The target was a phosphopantetheine-binding protein from Streptomyces lincolnensis, possibly a single domain of it. Its site spanned helices and loops, mixing hydrophobic side chains with polar and charged ones, several of them acidic.

Target sequence: MDREFVEVVSSHLPFLNGRTLTASSSLRELGLDSMRSIDLLFALEDTFGASLPDEDLNDATFATAGSLWQALNAARTAAGAAGTAETAGSGT

The binder was a nanobody, with this starting sequence: DVQLQESGGGLVQAGGSLRLSCAASGSLFGFFQVGWWRQAPGKEREFVARITVRGSIHLADSVKGRFTISIDSAENTLALQMNRLKPEDTAVYYCFAEGVMPYWGQGTQVTVSS

Predicted structure:
Amino acid sequence: MDREFVEVVSSHLPFLNGRTLTASSSLRELGLDSMRSIDLLFALEDTFGASLPDEDLNDATFATAGSLWQALNAARTAAGAAGTAETAGSGT
Amino acid sequence: DVQLQESGGGLVQAGGSLRLSCAASGSLFGFFQVGWWRQAPGKEREFVARITVRGSIHLADSVKGRFTISIDSAENTLALQMNRLKPEDTAVYYCFAEGVMPYWGQGTQVTVSS
């Protein structure tokens, strides 16, 4: 998982208590609740310049740090791919 | 810890309308999505409509053009306006809110007679 992702997620987990966040870490068990999860969603999207698709806005996506990272990273890749659909030579 | 309570179900003739409401004990904006599912006798629960935390609306193909989903933010209630009802719309309708875990209402019966 990206270092910046880990820092943002960790700041929304009141029960992390200095422990290392891993891909298997349960976000709800670490204190992620309803309002914190909305704050975390927008913080991650702002930080990484990407938006999760509506079908990923669910409890499964936010189950673990790993599942959340995978959804966010897929959204980043899809956004980049859409931007490269033009002919070669556009560059900018 | 979140409670959802549906109201507005009942018996209606085919072609008629009903409006379902769902009251929540917490802010509806604390969820990734809120919406409606339904279950007819002997069938699996099926998706009807949802609103995401971004305000995007999704409707099942079977209800598009007939059903409208909305949130009344002042009342903190989720609504489903159901028009041109058909006998196949007969089901128990469940309010649904999904955040870090799912929450379901108890359901309200909608019966459409031909």
């Amino acid at each position: 998982m990206d270092r910046e992702f880990v820092e943002v997620v960790s700041s929304h987990l009141p029960f992390l208590n200095g422990r290392t966040l891993t891909a298997s870490s349960s976000l709800r068990e670490l204190g992620l609740d309803s309002m914190r999860s909305i704050d975390l969603l927008f913080a991650l999207e702002d930080t990484f310049g990407a938006s999760l698709p509506d079908e990923d806005l669910n409890d499964a996506t936010f189950a673990t740090a790993g599942s959340l990272w995978q959804a966010l990273n897929a959204a980043r890749t899809a956004a980049g791919a859409a931007g490269t659909a033009e002919t070669a030579g556009s560059g900018t | 810890d979140v409670q959802l309570q549906e109201s507005g179900g009942g018996l209606v003739q085919a072609g008629g309308s009903l409006r379902l409401s769902c009251a929540a004990s917490g802010s509806l904006f604390g969820f990734f999505q809120v919406g409606w599912w339904r279950q007819a006798p002997g069938k699996e629960r099926e998706f009807v409509a949802r609103i995401t935390v971004r305000g995007s609306i999704h409707l099942a193909d079977s209800v598009k053009g007939r059903f409208t989903i909305s949130i009344d933010s002042a009342e903190n209630t989720l609504a489903l306006q159901m028009n041109r009802l058909k006998p196949e719309d007969t089901a128990v309708y469940y309010c649904f809110a999904e955040g870090v875990m799912p929450y379901w209402g108890q359901g309200t019966q909608v019966t459409v007679s031909s």

Numbering runs sequentially along each chain and follows no antibody scheme. All structures and binding effects came from computation, not experiment.

At the start, the binder's CDR1 set F32 against a largely hydrophobic patch that included target I38, L41, L57 and F62. CDR2 faced target E45 and D54, and CDR3 lay near target R28 and D59. Each design was made from, and compared with, the best so far, called the reference.

T52R rendered the binder neither more nor less potent in predicted binding. The CDR2 threonine had rested against target D54, and arginine added a hydrogen bond to that residue's backbone but no salt bridge. Binder F32 meanwhile lost contact with target S37, and the starting design remained the reference.

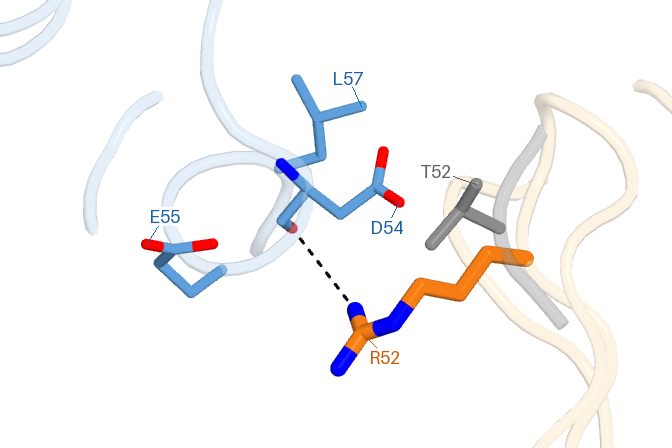
T52R beside target D54, E55 and L57, with the old side chain gray, the new one orange and target residues blue. Dashes in these pictures mark polar contacts in a single prediction; the text counts only contacts that most of the models share.

Per the model, R54F/M101R probably lowered affinity sharply. Binder R54 had formed a salt bridge with target E45 and a hydrogen bond to the backbone of target L52, neither of which a phenyl ring can supply. In CDR3, M101R put a positive charge where methionine had leaned on target R28. Either could have hurt, but no reliable complex emerged to inspect.

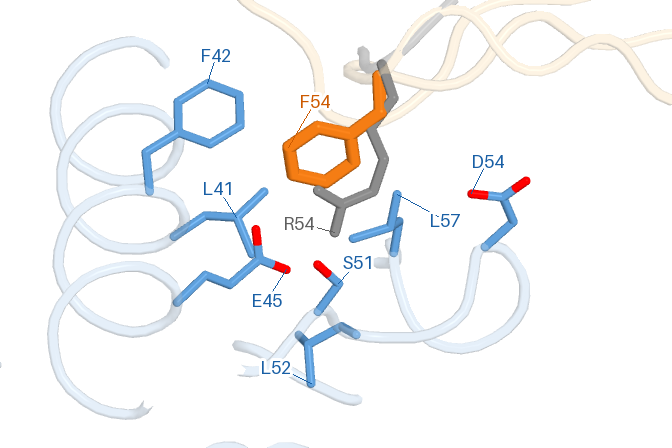
R54F overlaid on the earlier pose, near target F42, E45, L52 and D54.

Carrying P102K, the binder was improved in predicted binding. The CDR3 proline had simply lain against target D59. Lysine kept that contact and added a salt bridge, which probably explained the gain. This design became the reference.

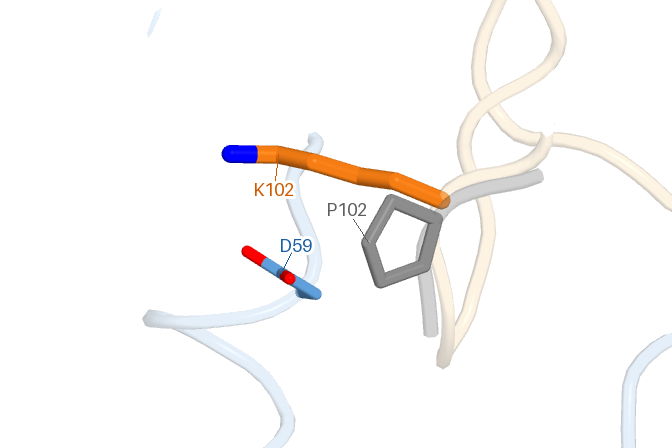
P102K beside target D59.

When F31W/F32W was introduced, modelled binding was greatly weakened. In CDR1, W31 settled against target S34, whereas F31 had only grazed target I38. Binder W32 gained a hydrogen bond to target S37 and contact with D59, but lost I38. The larger rings may have fitted the hydrophobic patch poorly, though their effects could not be separated.

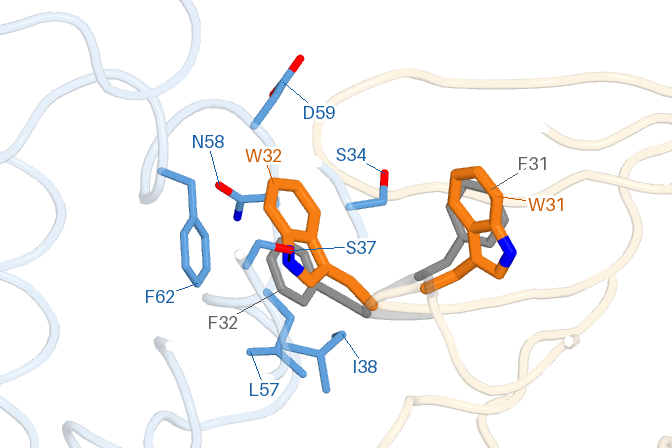
F31W/F32W among target S34, S37, I38, L57 and F62.

In the calculations, G30N/S56R appeared to boost binding. Binder N30 lay against target S34 and M35, which glycine had scarcely reached, and in CDR2 the longer, positive R56 formed a salt bridge with target D54. Binder F31 also gained contact with target S34, and binder R54 a hydrogen bond to target S51. Either substitution could have helped, and both were carried forward.

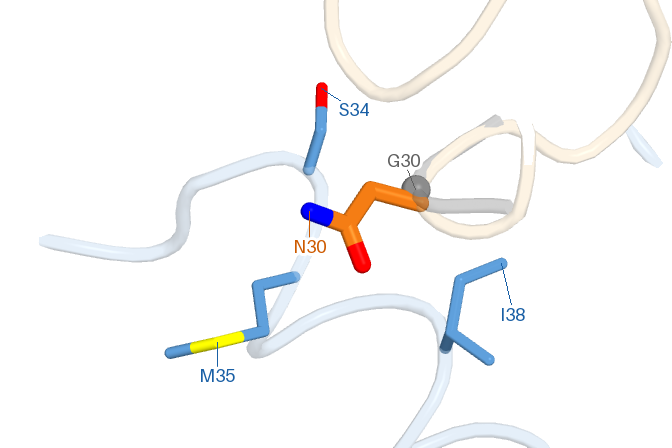
G30N beside target S34, M35 and I38.

For F29L/R54L, the predicted binding outlook was strongly negative. Binder position 29 only brushed target I38 before and after. Leucine at binder position 54 found target F42 and L57, but gave up salt bridges to target E45 and D54 and hydrogen bonds to S51 and L52. Hydrophobic contact seemed a poor exchange for that network, although F29L may have contributed.

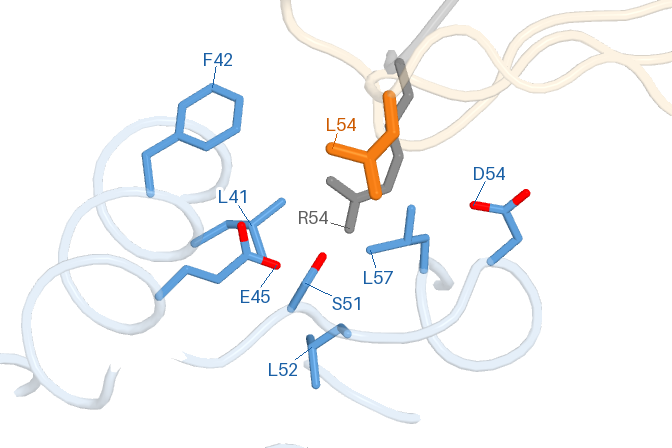
R54L near target F42, E45, S51, L52, D54 and L57.

M101E rendered the binder less potent in predicted binding. Glutamate preserved the contact with target R28 and added a salt bridge, so the contacts did not explain the decline. A charged group pays a price for shedding water, and an ion pair does not always repay it.

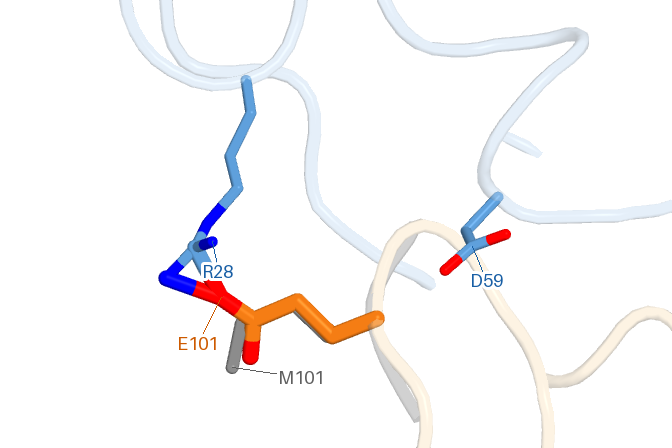
M101E with target R28 and D59.

Per the model, M101H probably did not alter affinity. Histidine rested against target R28 as methionine had, and the backbone of binder V100 gained a hydrogen bond to that arginine. This brought no clear advantage, so the reference kept M101.

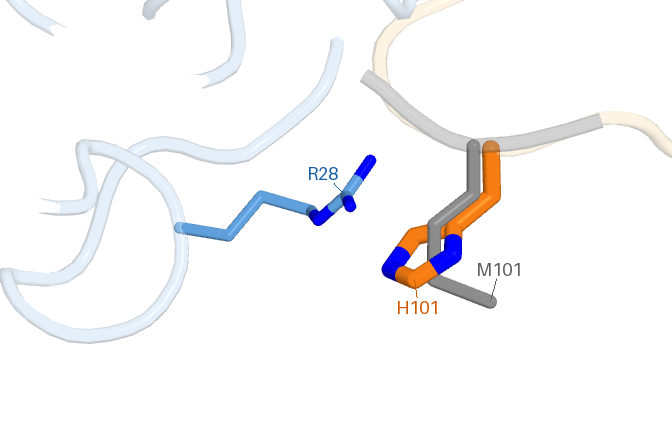
M101H beside target R28.

Carrying F32V/M101D/K102R, the binder was severely impaired in predicted binding, and its position on the target became uncertain. Valine offered much less surface than F32 had spread across target I38, L57 and F62. Aspartate placed a short acidic group where M101 had met target R28, while arginine kept the charge that had paired with target D59. Losing the ring was a plausible cause, but was not tested alone.

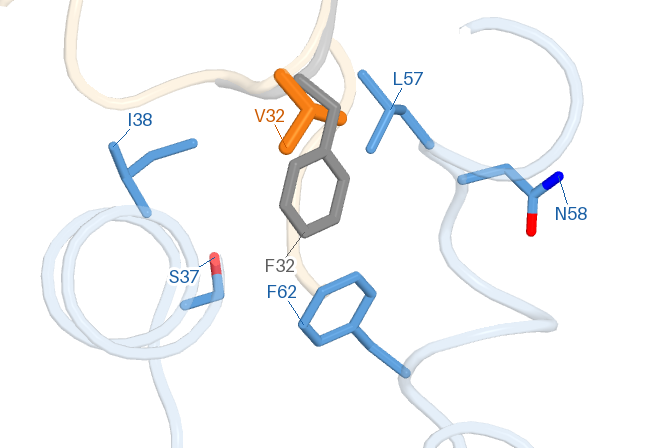
F32V overlaid on the earlier pose, among target S37, I38, L57, N58 and F62.

When N30H/Q33R/G99P was introduced, modelled binding was greatly weakened. Binder N30 had contacted target S34 and M35, Q33 had skimmed target L57, and G99 had lain at the edge of target S34, N58 and D59. Larger side chains or a proline-stiffened CDR3 might have disturbed the fit, but no dependable structure showed which.

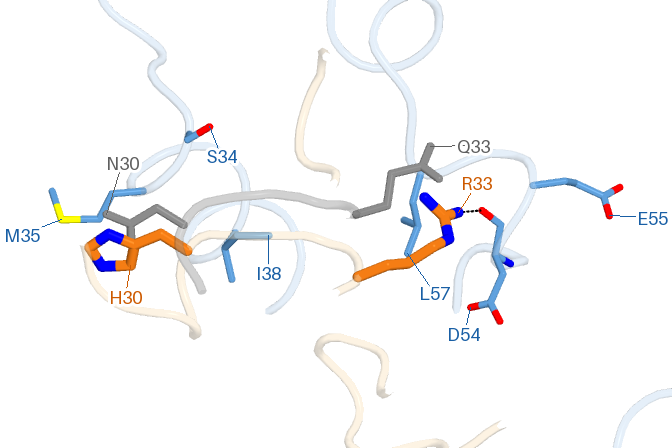
N30H/Q33R near target S34, M35, I38, D54 and L57.

In the calculations, F29Y/E98D/M101E appeared to boost binding. Binder Y29 remained marginal to target I38. Shortening binder E98 gave up contact with target N58 and a hydrogen bond to the D59 backbone, but also withdrew a negative charge from beside D59. Binder E101 now hydrogen-bonded with target S34 in place of methionine's contact with R28, and binder V100 gained contact with target S34 and S37, although binder N30, F32 and T52 each lost some contact. Since M101E alone had been unfavorable, its effect seemed to depend on its companions. All three entered the reference.

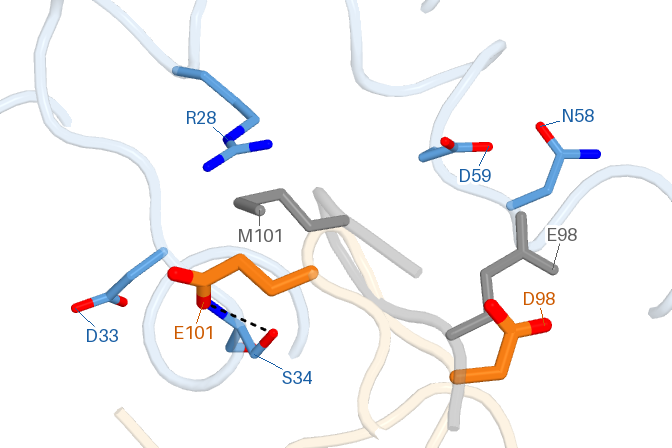
E98D/M101E near target R28, D33, S34, N58 and D59.

For Y29R/G99S/E101N, the predicted binding outlook was negative. Binder R29 stayed peripheral, while S99 touched target S34 and made a backbone hydrogen bond with target D59. Binder N101 turned to target R28, abandoning the hydrogen bonds with S34, and binder V100 lost target S34, S37 and F62. These CDR3 losses may have outweighed the gains, which included binder F32 reaching target S37 and L41.

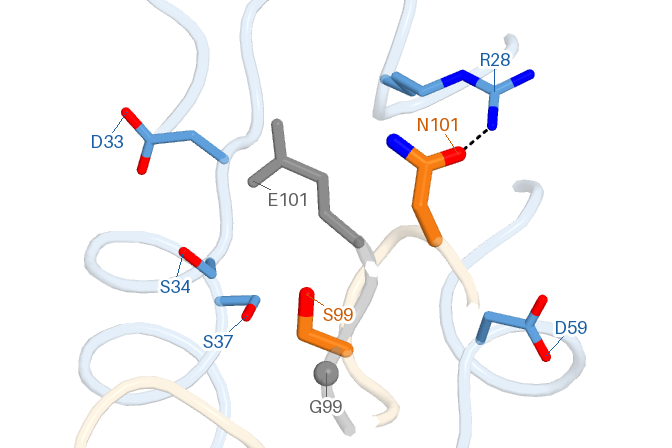
G99S/E101N near target R28, S34, S37 and D59.

G99F rendered the binder far less potent in predicted binding, leaving no trustworthy binding arrangement. The glycine had made only glancing contact with target S34 and D59. It probably mattered for its small size or backbone freedom, an inference consistent with the earlier designs containing proline or serine there.

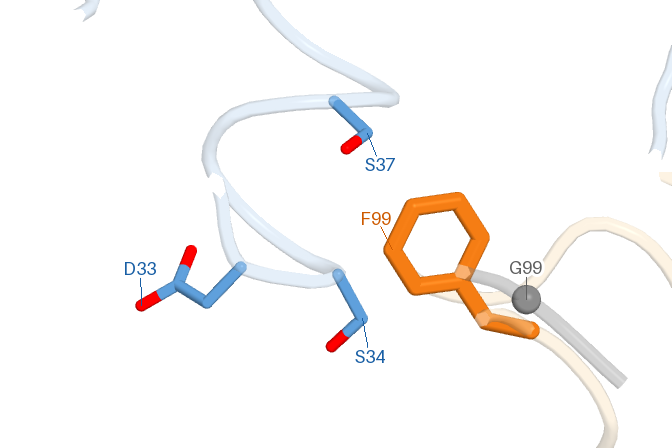
G99F near target D33, S34 and S37.

Per the model, F32E/E101T probably lowered affinity steeply. F32E replaced the ring against target I38, L57 and F62 with a charge ill suited to hydrophobic surroundings. E101T shortened a residue that had hydrogen-bonded with target S34. The complex could not be placed with confidence, and either change might have been responsible.

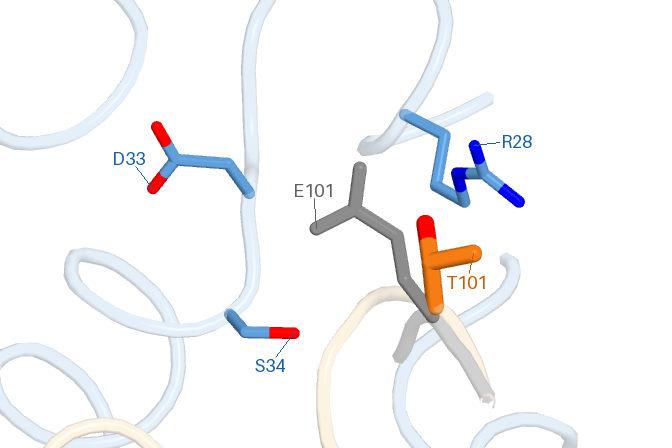
E101T overlaid on the earlier pose, near target R28, D33 and S34.

Carrying Y29G, the binder was impaired in predicted binding. Neither residue did more than graze target I38, yet binder E101 lost its hydrogen bonds with target S34, while binder N30 regained contact there. The tyrosine may therefore have acted indirectly, supporting the arrangement of the loops.

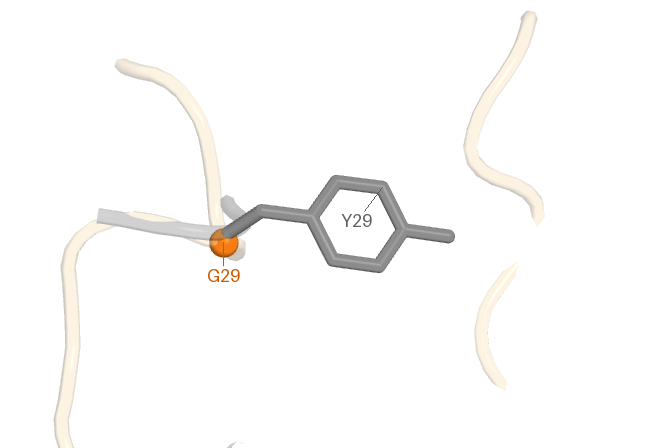
Y29G, with no target residue close enough to be drawn.

When F31M/V100Y was introduced, modelled binding was greatly weakened. Binder M31 lacked the phenylalanine's contact with target S34. Binder Y100 kept most of valine's neighbors, exchanged target S37 for L32, and hydrogen-bonded with target R28, S34 and F62. However, binder E101 lost some of its bonding to target S34. The bulky tyrosine may have unsettled CDR3, but F31M could also have been the cause.

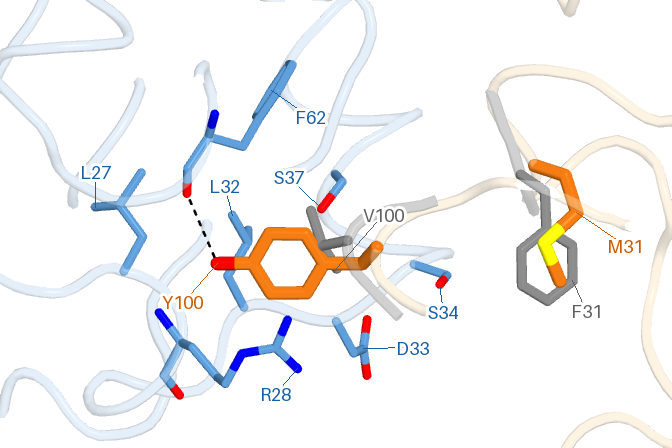
F31M/V100Y near target R28, L32, D33, S34, S37 and F62.

In the calculations, H58Y appeared to boost binding. By this stage the CDR2 histidine hardly reached target D54, whereas the longer tyrosine hydrogen-bonded to it. That bond probably accounted for the gain, even though binder R56 lay less closely against the same aspartate. This design became the reference.

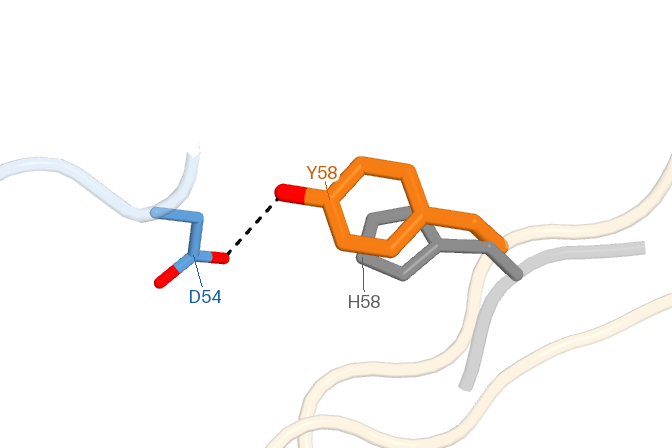
H58Y beside target D54.

For N30V/R54I, the predicted binding outlook was strongly negative. Binder V30 kept contact with target M35 and added S34, while binder F31 lost S34. Isoleucine at binder position 54 merely brushed target D54, forfeiting the salt bridges to target E45 and D54 and the hydrogen bond to L52. As with phenylalanine and leucine, losing arginine's polar interactions was the likeliest explanation, though again not an isolated one.

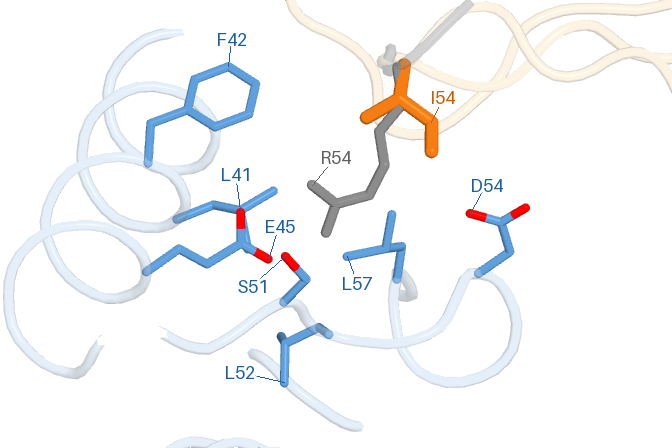
R54I near target F42, E45, L52 and D54.

E101K rendered the binder less potent in predicted binding. In this reference, glutamate both paired with target R28 and hydrogen-bonded with target S34. Lysine lost those interactions and brought a like charge near R28, and binder V100 lost its backbone hydrogen bond to that arginine. Repulsion and lost bonds plausibly both contributed.

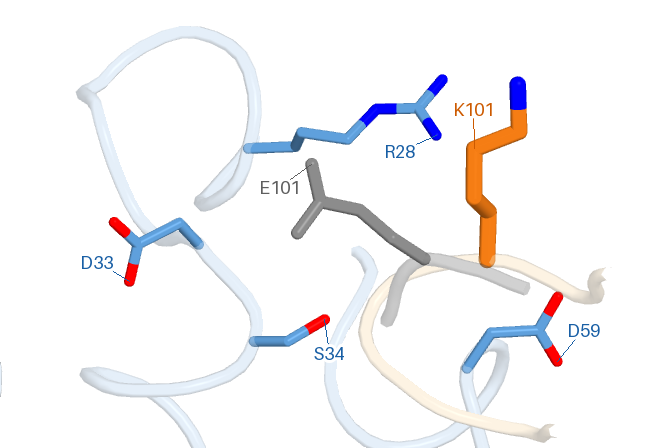
E101K near target R28, D33, S34 and D59.

The best design overall carried F29Y/G30N/S56R/H58Y/E98D/M101E/P102K. It was predicted to bind far better than the starting nanobody, with a confidently modelled interface.

Final sequence: DVQLQESGGGLVQAGGSLRLSCAASGSLYNFFQVGWWRQAPGKEREFVARITVRGRIYLADSVKGRFTISIDSAENTLALQMNRLKPEDTAVYYCFADGVEKYWGQGTQVTVSS

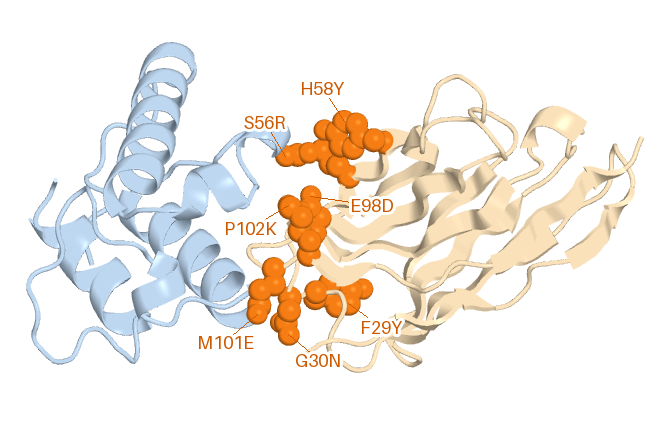
The whole final complex, with the target pale blue, the binder pale orange and the side chains that differ from the start as orange spheres.

Taken together, the predictions favored a hydrophobic center flanked by charged and hydrogen-bonding groups. In the center, binder F32 covered target I38, L57, N58 and F62, with binder V53 against target I38 and F42, and binder V100 against the surface around target S34, S37 and F62. Target acids were best met by long, positive or hydrogen-donating side chains: binder R54 for target E45 and D54, binder R56 and Y58 for target D54, and binder K102 for target D59. Binder N30 and F31 lined target M35 and S34. Glutamate at binder position 101 suited target R28 and S34, but was favored only in the company of Y29 and D98.

The predictions argued against bulk at binder position 99, glycine at 29 and a positive charge at 101. Hydrophobic replacements for binder R54, every replacement tried for F32 and the larger residue at 100 also fared badly, though always alongside other substitutions. An added hydrogen bond or salt bridge did not by itself ensure better predicted binding, so each needed weighing against what the rest of the interface lost.